# Nanobody substitutions against catabolite repression HPr

The target is catabolite repression HPr from Eubacteriales.

Target sequence: MISREMEIKIPSGLDPSTIALFIQIASQYDSSVYVEVKNKKVNAKSIMGMMTLGVPAGGKINVIAKGDDETKAIEHIGKYLNNDLAH

Starting nanobody, numbered sequentially along the chain: QVQLVESGGGVVQAGGSLRLSCAASGSLSSYNILAWYRQAPGNVRRLVAAIITRRNSPNYEDSVRGRFTISRDNAENTVSLQMNSLKPEDTAIYYCNVTKVDLERRTLSDSWGQGTQVTVSS

Modelled complex:
């Protein structure tokens, strides 16, 4: 199990489109993936849960992955939220 | 919903280039994500590149960044993938995907093309 704090460096924060791509990235991995912020913990593969998160750019979330490919999941999500994939 | 047809696949030598095109049967303006995925033999389907349409913001898998370029053409309802400096490990079936967030239903819906084969030989 890997738990990692991540800052949202995507300019729009976690808006619906950013959430949709987050879910698509997370869904590529067999590991369970959760997002935790403040007192909320939601399934990162669930649009219903993820839409409850209102995290602006510069906000911090905790991402939790558990499974055989947990390291790859955390790395991919980390690069996405750091806006590293945008070039 | 919308139908997607990929084209531009084929066989190319390492170091070569291909341009994939995905033609949509209708407008792409209402979709949140336009994407290319690929599936190599014995592997799961993986995201290659995506555009977040509202910001025209491309995102790339690490192994293709700097070599591949995703773009869209609103007038022709197409999304394209320019693939340069191709490597044997880029060999896969490439799939076009579009994704819409339905805010009222709180659902994701998507449409997939049938795929186009890309083979990169040494």
């Amino acid at each position: 199990m890997i738990s990692r704090e991540m800052e949202i460096k995507i300019p729009s924060g976690l808006d619906p489109s950013t959430i949709a791509l987050f879910i698509q990235i997370a869904s590529q991995y067999d590991s369970s993936v959760y997002v935790e912020v403040k007192n909320k913990k939601v399934n990162a593969k669930s649009i219903m849960g993820m839409m409850t998160l209102g995290v602006p750019a510069g906000g911090k979330i905790n991402v939790i992955a558990k499974g055989d490919d947990e390291t790859k999941a955390i790395e991919h999500i980390g690069k996405y939220l750091n806006n590293d994939l945008a070039h | 919903q919308v139908q997607l047809v990929e084209s531009g696949g084929g066989v190319v030598q390492a170091g070569g280039s291909l341009r994939l095109s995905c033609a949509a049967s209708g407008s792409l303006s209402s979709y949140n994500i336009l994407a290319w995925y690929r599936q190599a033999p014995g592997n799961v389907r993986r995201l290659v590149a995506a555009i977040i349409t509202r910001r025209n913001s491309p995102n790339y898998e690490d192994s293709v960044r700097g070599r591949f370029t995703i773009s869209r053409d609103n007038a022709e309802n197409t999304v394209s993938l320019q693939m340069n400096s191709l490597k044997p490990e880029d060999t896969a079936i490439y799939y076009c995907n579009v994704t819409k967030v339905d805010l009222e239903r709180r659902t994701l819906s998507d449409s997939w093309g049938q795929g186009t084969q890309v083979t990169v030989s040494s």

Every structure and effect described here is a computed prediction, not a measurement.

## I33→Q

The first mutant carries I33→Q in CDR1, and computed binding goes down sharply. The binder's I33 packs against L21 on a target helix, whereas with glutamine the complex has no reliable arrangement. A polar amide is probably a poor partner for that leucine. The starting sequence remains the working design.

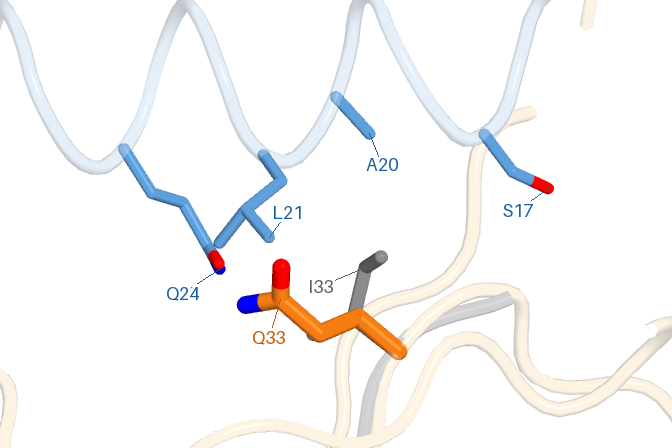
I33→Q overlaid on the earlier pose near target S17, A20, L21 and Q24, with the old side chain gray, the new one orange and target residues blue. Only one of the repeated predictions is pictured each time, with dashes for its possible hydrogen bonds; a bond that most other predictions lack is treated as absent in the text.

## N59→D and R106→N

Pairing N59→D in CDR2 with R106→N in CDR3 gives a mutant that comes out far behind in the prediction. In the working design, N59 rests on target L21 and L85, and R106 lies against target M48. The mutant cannot be placed with confidence. A charge beside two leucines could be costly, as could shortening the side chain that reaches the methionine, but the two effects cannot be separated.

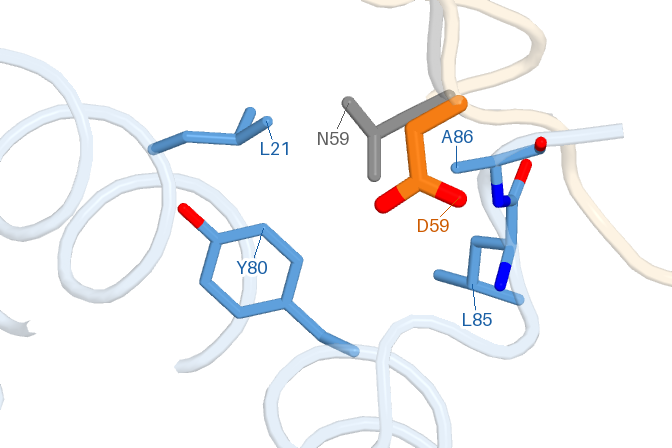
N59→D overlaid on the earlier pose, with target L21, Y80, L85 and A86.

## L103→I

With L103→I in CDR3, computed binding is essentially unchanged. Isoleucine keeps the leucine's contact with target P16 and also reaches target M51, as does the binder's R106. The extra contacts bring no clear benefit, so the working design keeps its leucine.

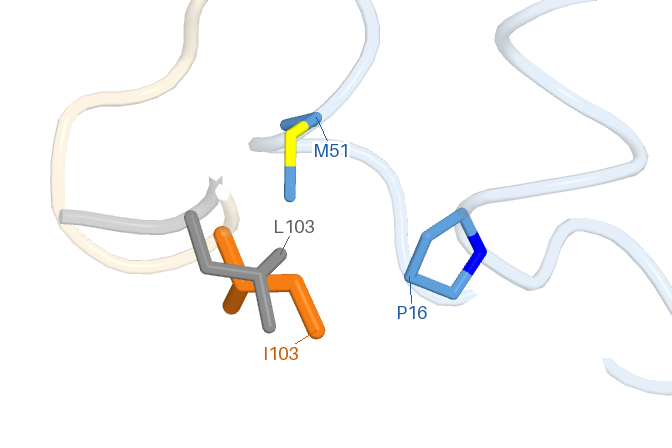
L103→I beside target P16 and M51.

## I33→V and P58→L

The mutant combining I33→V in CDR1 and P58→L in CDR2 is expected to be a stronger binder. Valine, one carbon smaller, still packs on target L21. Where P58 only grazed target L85 and A86, L58 forms a backbone-to-backbone hydrogen bond with target H87.

Replacing proline frees a backbone NH and relaxes the chain, which may allow this pairing. Nearby, the binder's R65 gives up its packing on H87 and hydrogen-bonds to the backbone of target L85 and A86, while binder L47 gains contact with target I25. Neither substitution can take the credit alone, and both enter the working design.

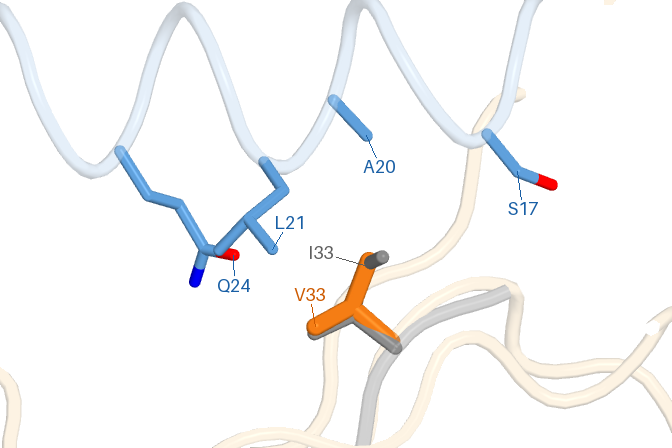
I33→V among target S17, A20, L21 and Q24.

## T99→E and L108→M

Two CDR3 substitutions, T99→E and L108→M, are together computed to be strongly unfavorable. T99 normally packs against and hydrogen-bonds to target Q24, and L108 sits on a hydrophobic patch formed by target A20, I23 and I47. No dependable pose emerges for the mutant. Glutamate adds length and charge, and methionine trades a branched shape for a flexible one, so either might spoil a close fit.

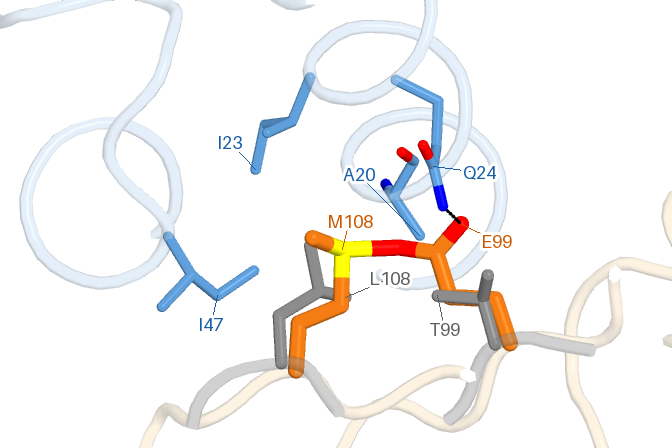
T99→E and L108→M with target A20, I23, Q24 and I47.

## V33→I and R55→H

Computed binding falls steeply when V33→I is combined with R55→H in CDR2. The restored isoleucine touches target A20 as well as L21. R55 packs on target S12, hydrogen-bonds to S12 and T18, and forms a salt bridge with D15. Histidine keeps the S12 contacts and hydrogen-bonds to D15, but loses the salt bridge and the bond to T18.

Elsewhere, binder I52 gains target S17 and binder L47 loses target I25. These modest shifts do not readily explain so large a drop or show which substitution causes it. V33 and R55 stay.

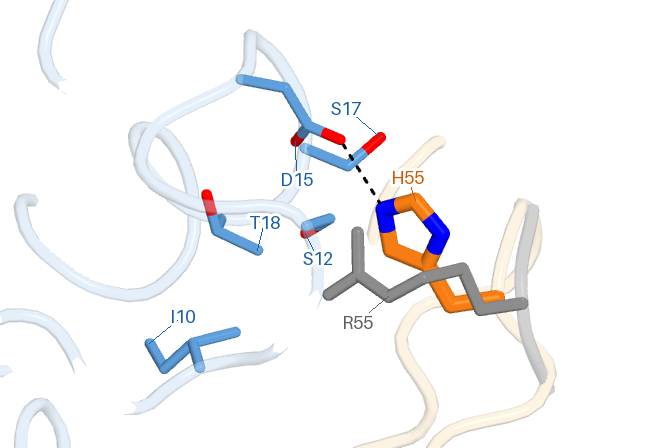
R55→H near target I10, S12, D15, S17 and T18.

## R55→S

On its own, R55→S comes out about level with the working design in the prediction. Serine makes no persistent contact with the target, so the arginine's hydrogen bonds and its salt bridge to target D15 all disappear, while binder V101 picks up target I47. The arginine's network seems to be worth little overall, perhaps because water competes well for these polar groups. The substitution is not kept.

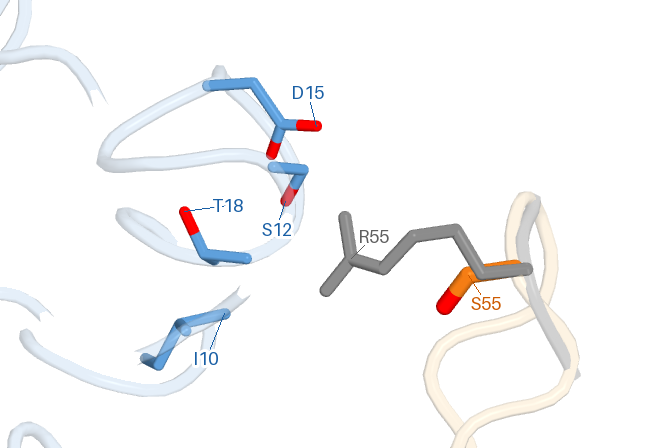
R55→S with target I10, S12, D15 and T18.

## L58→Y and L108→R

A mutant with L58→Y and L108→R is expected to be a much weaker binder. Its placement is too uncertain to tell what becomes of the backbone bond from position 58 to target H87, or of the packing of position 108 on target A20, I23 and I47. Putting a charged guanidinium on that nonpolar patch is a plausible cause, although the tyrosine may contribute too.

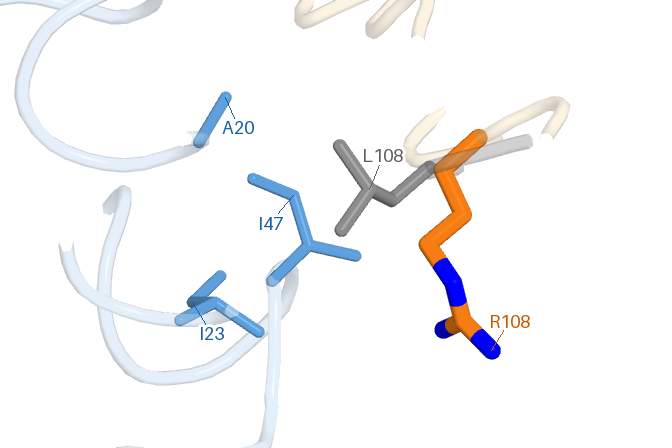
L108→R overlaid on the earlier pose, against target A20, I23 and I47.

## T99→I

The single substitution T99→I sends computed binding down a long way. Isoleucine is branched like threonine and still packs on target Q24, but it has no hydroxyl and the hydrogen bond is lost. This suggests that the glutamine needs a small polar partner here, though the added bulk may also hurt. T99 is retained.

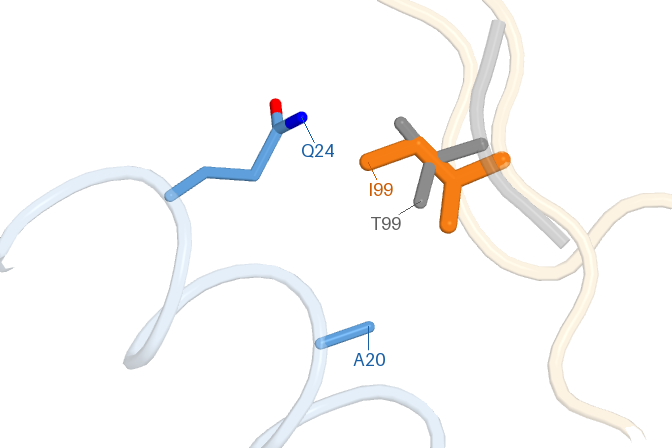
T99→I beside target A20 and Q24.

## V101→F and L103→N

Making V101→F and L103→N together in CDR3 leaves the mutant well behind in the prediction, by a large margin. Both original side chains pack on target P16, and without them no convincing complex forms in the model. The phenyl ring may crowd the proline, or the asparagine may cover it poorly; this pair alone cannot tell us which.

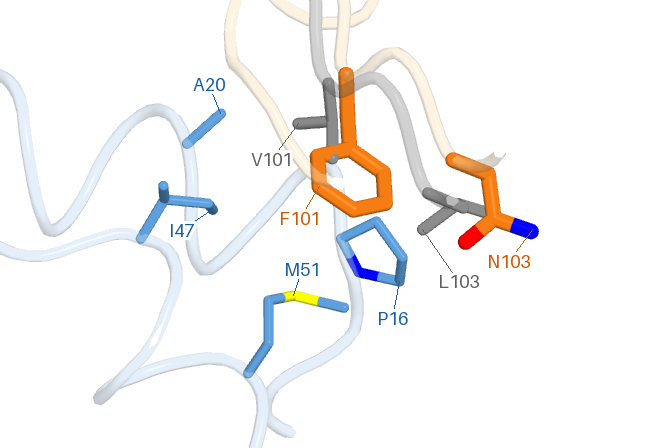
V101→F and L103→N near target P16, A20, I47 and M51.

## A50→W and L58→Y

The CDR2 combination of A50→W and L58→Y is computed to be highly unfavorable. The binder's A50 lies directly against target L21, and L58 pairs through its backbone with target H87. The mutant's position on the target is unresolved. An indole probably cannot fit where a methyl group already touches the leucine, but Y58 appears in both this and an earlier unfavorable pair, so it remains suspect.

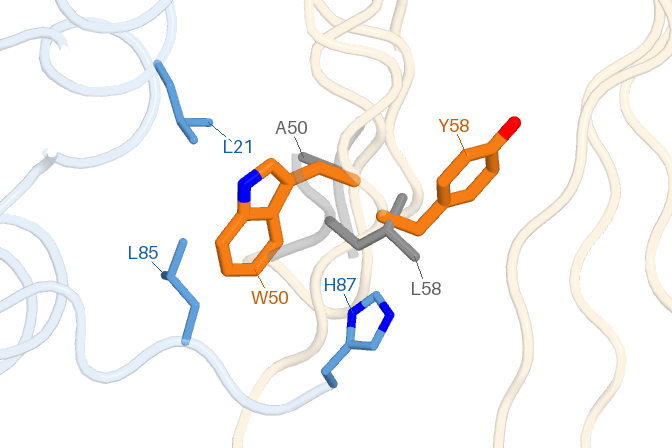
A50→W and L58→Y with target L21, L85 and H87.

## L108→Y

L108→Y alone makes for a much weaker predicted binder. Tyrosine still reaches target I23 and I47 but loses the leucine's contact with A20. More distant packing also goes: binder L47 on target I25, binder R55 on target S12, and binder R65 on target L85. The larger, flat ring seems to fit the patch badly enough to shift the whole nanobody, and L108 stays.

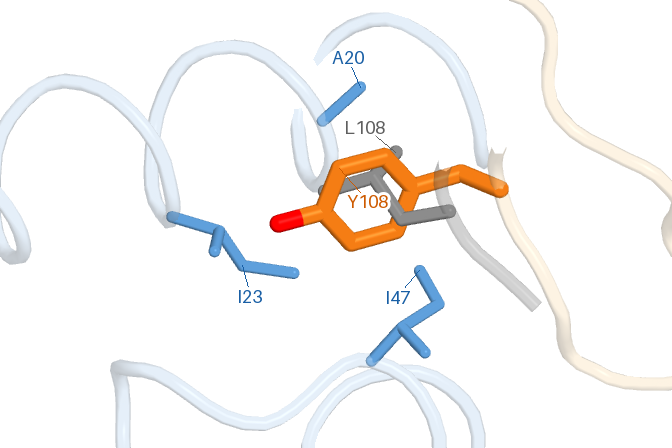
L108→Y against target A20, I23 and I47.

## N97→Q

Lengthening a CDR3 side chain with N97→Q leaves computed binding about where it was. Either amide hydrogen-bonds to target Q24, so the extra methylene appears to be tolerated. Binder T99 stops packing on Q24 and binder R55 stops packing on target S12, with no evident net cost. The working design keeps N97.

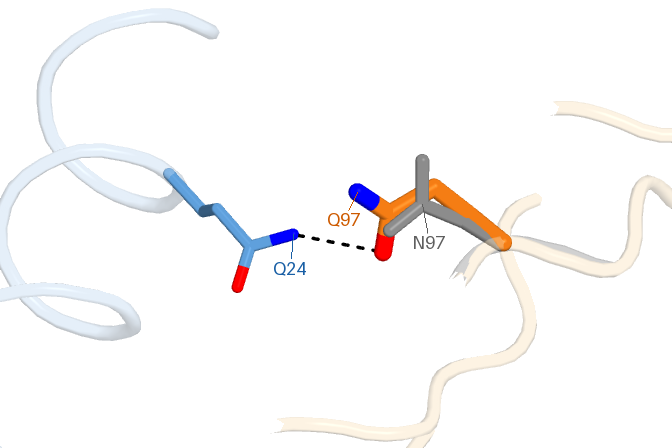
N97→Q next to target Q24.

## L58→N

With L58→N, the mutant falls far behind in the prediction. Asparagine preserves the backbone hydrogen bond to target H87, so that bond alone is not enough. The losses lie elsewhere, in the packing of binder L47 on target I25 and binder T99 on target Q24. Leucine may help hold CDR2 in a suitable shape, but the contacts do not account for the size of the effect.

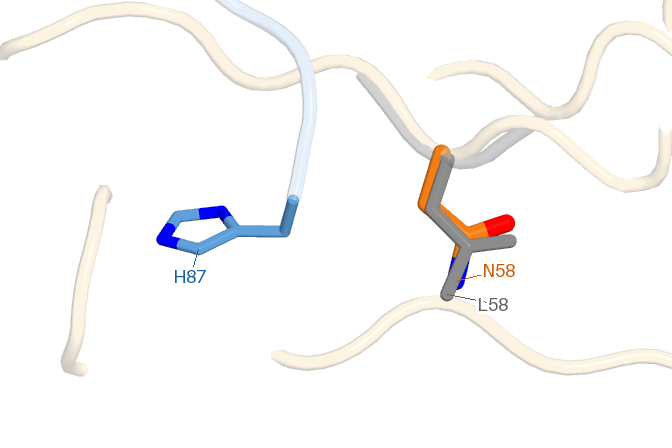
L58→N with target H87.

## L103→D

Introducing a charge through L103→D is computed to be roughly neutral. Aspartate touches target P16 and M51, just as isoleucine did, and binder R106 again gains M51. Since both an aliphatic and an acidic replacement are tolerated, position 103 is probably partly exposed to solvent. That makes V101→F the likelier problem in the earlier pair, without proving it. L103 is kept.

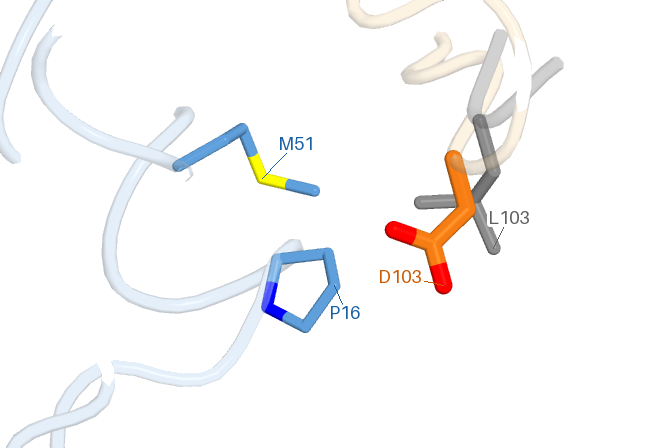
L103→D beside target P16 and M51.

## R54→P

Computed binding goes down with R54→P in CDR2. The arginine only brushes target S17, and proline makes no lasting contact. Neighboring binder residues adjust: I52 gains packing on target S17 and Y80, T53 makes a backbone hydrogen bond to S17, and R55 loses its packing on target S12. Proline may force the loop into a less suitable conformation despite the new contacts, and it is not carried forward.

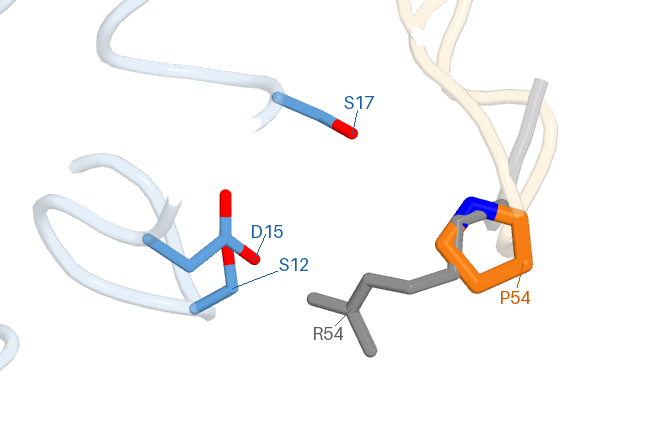
R54→P near target S12, D15 and S17.

## R55→Y

The R55→Y mutant comes out ahead in the prediction. Tyrosine gives up the salt bridge to target D15 and the hydrogen bonds to S12 and T18, and instead packs on both S12 and D15 while hydrogen-bonding to D15. Binder V33 gains target A20 and binder I52 gains target S17 and T18, although the bond from binder N97 to target Q24 is lost.

Since serine was about as good as arginine, the gain probably comes from what tyrosine adds: a broad, rigid ring that covers this loop and still offers a polar group. Y55 joins the working design.

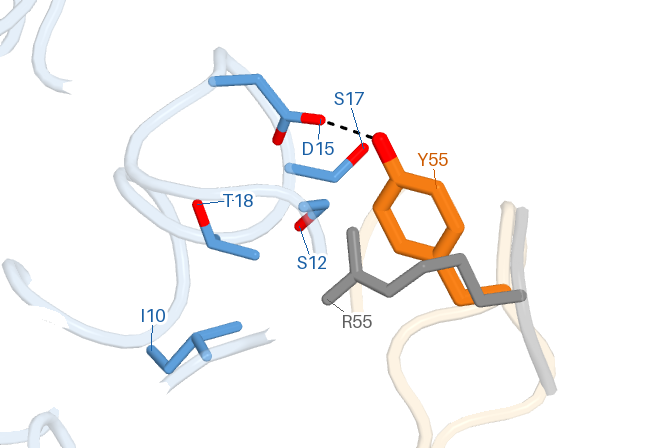
R55→Y with target I10, S12, D15, S17 and T18.

## The final design: I33→V, R55→Y and P58→L

The best design overall carries these three substitutions. It is expected to be a much stronger binder than the starting nanobody, and its interface is modelled with confidence.

Final sequence: QVQLVESGGGVVQAGGSLRLSCAASGSLSSYNVLAWYRQAPGNVRRLVAAIITRYNSLNYEDSVRGRFTISRDNAENTVSLQMNSLKPEDTAIYYCNVTKVDLERRTLSDSWGQGTQVTVSS

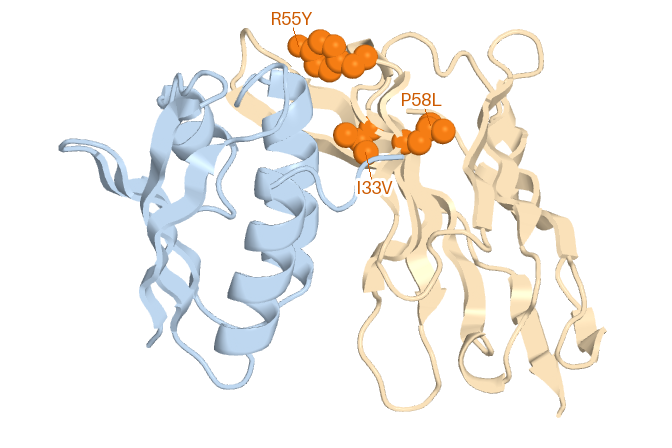
The whole final complex, with the target pale blue, the binder pale orange and the side chains that differ from the start as orange spheres.

## What this target wants from a binder

The predictions favor compact nonpolar side chains against the target's helical face. Binder V33, A50 and I52 gather around target L21, with N59 alongside, while binder L108 covers target A20, I23 and I47. Glutamine at 33 and tyrosine at 108 are each strongly unfavorable. Tryptophan at 50, aspartate at 59, phenylalanine at 101 and arginine at 108 also look risky, though they were seen only in pairs.

Target Q24 appears to need a small hydrogen-bonding partner at binder position 99, where threonine does far better than isoleucine. At the target's S12–D15 loop, the predictions prefer tyrosine at binder position 55 to a salt-bridging arginine, and disfavor proline at 54. Binder positions 97 and 103 are more forgiving.

The target's C-terminal tail is held largely through its backbone, by binder L58, Y60 and R65, and leucine at 58 is much preferred to asparagine. Framework contacts from binder R46 and L47 to target Q28, and from binder D62 to target K79, persist but were never varied. Across these mutants, added contacts alone do not reliably improve predicted binding; the size and polarity of each side chain have to suit its site.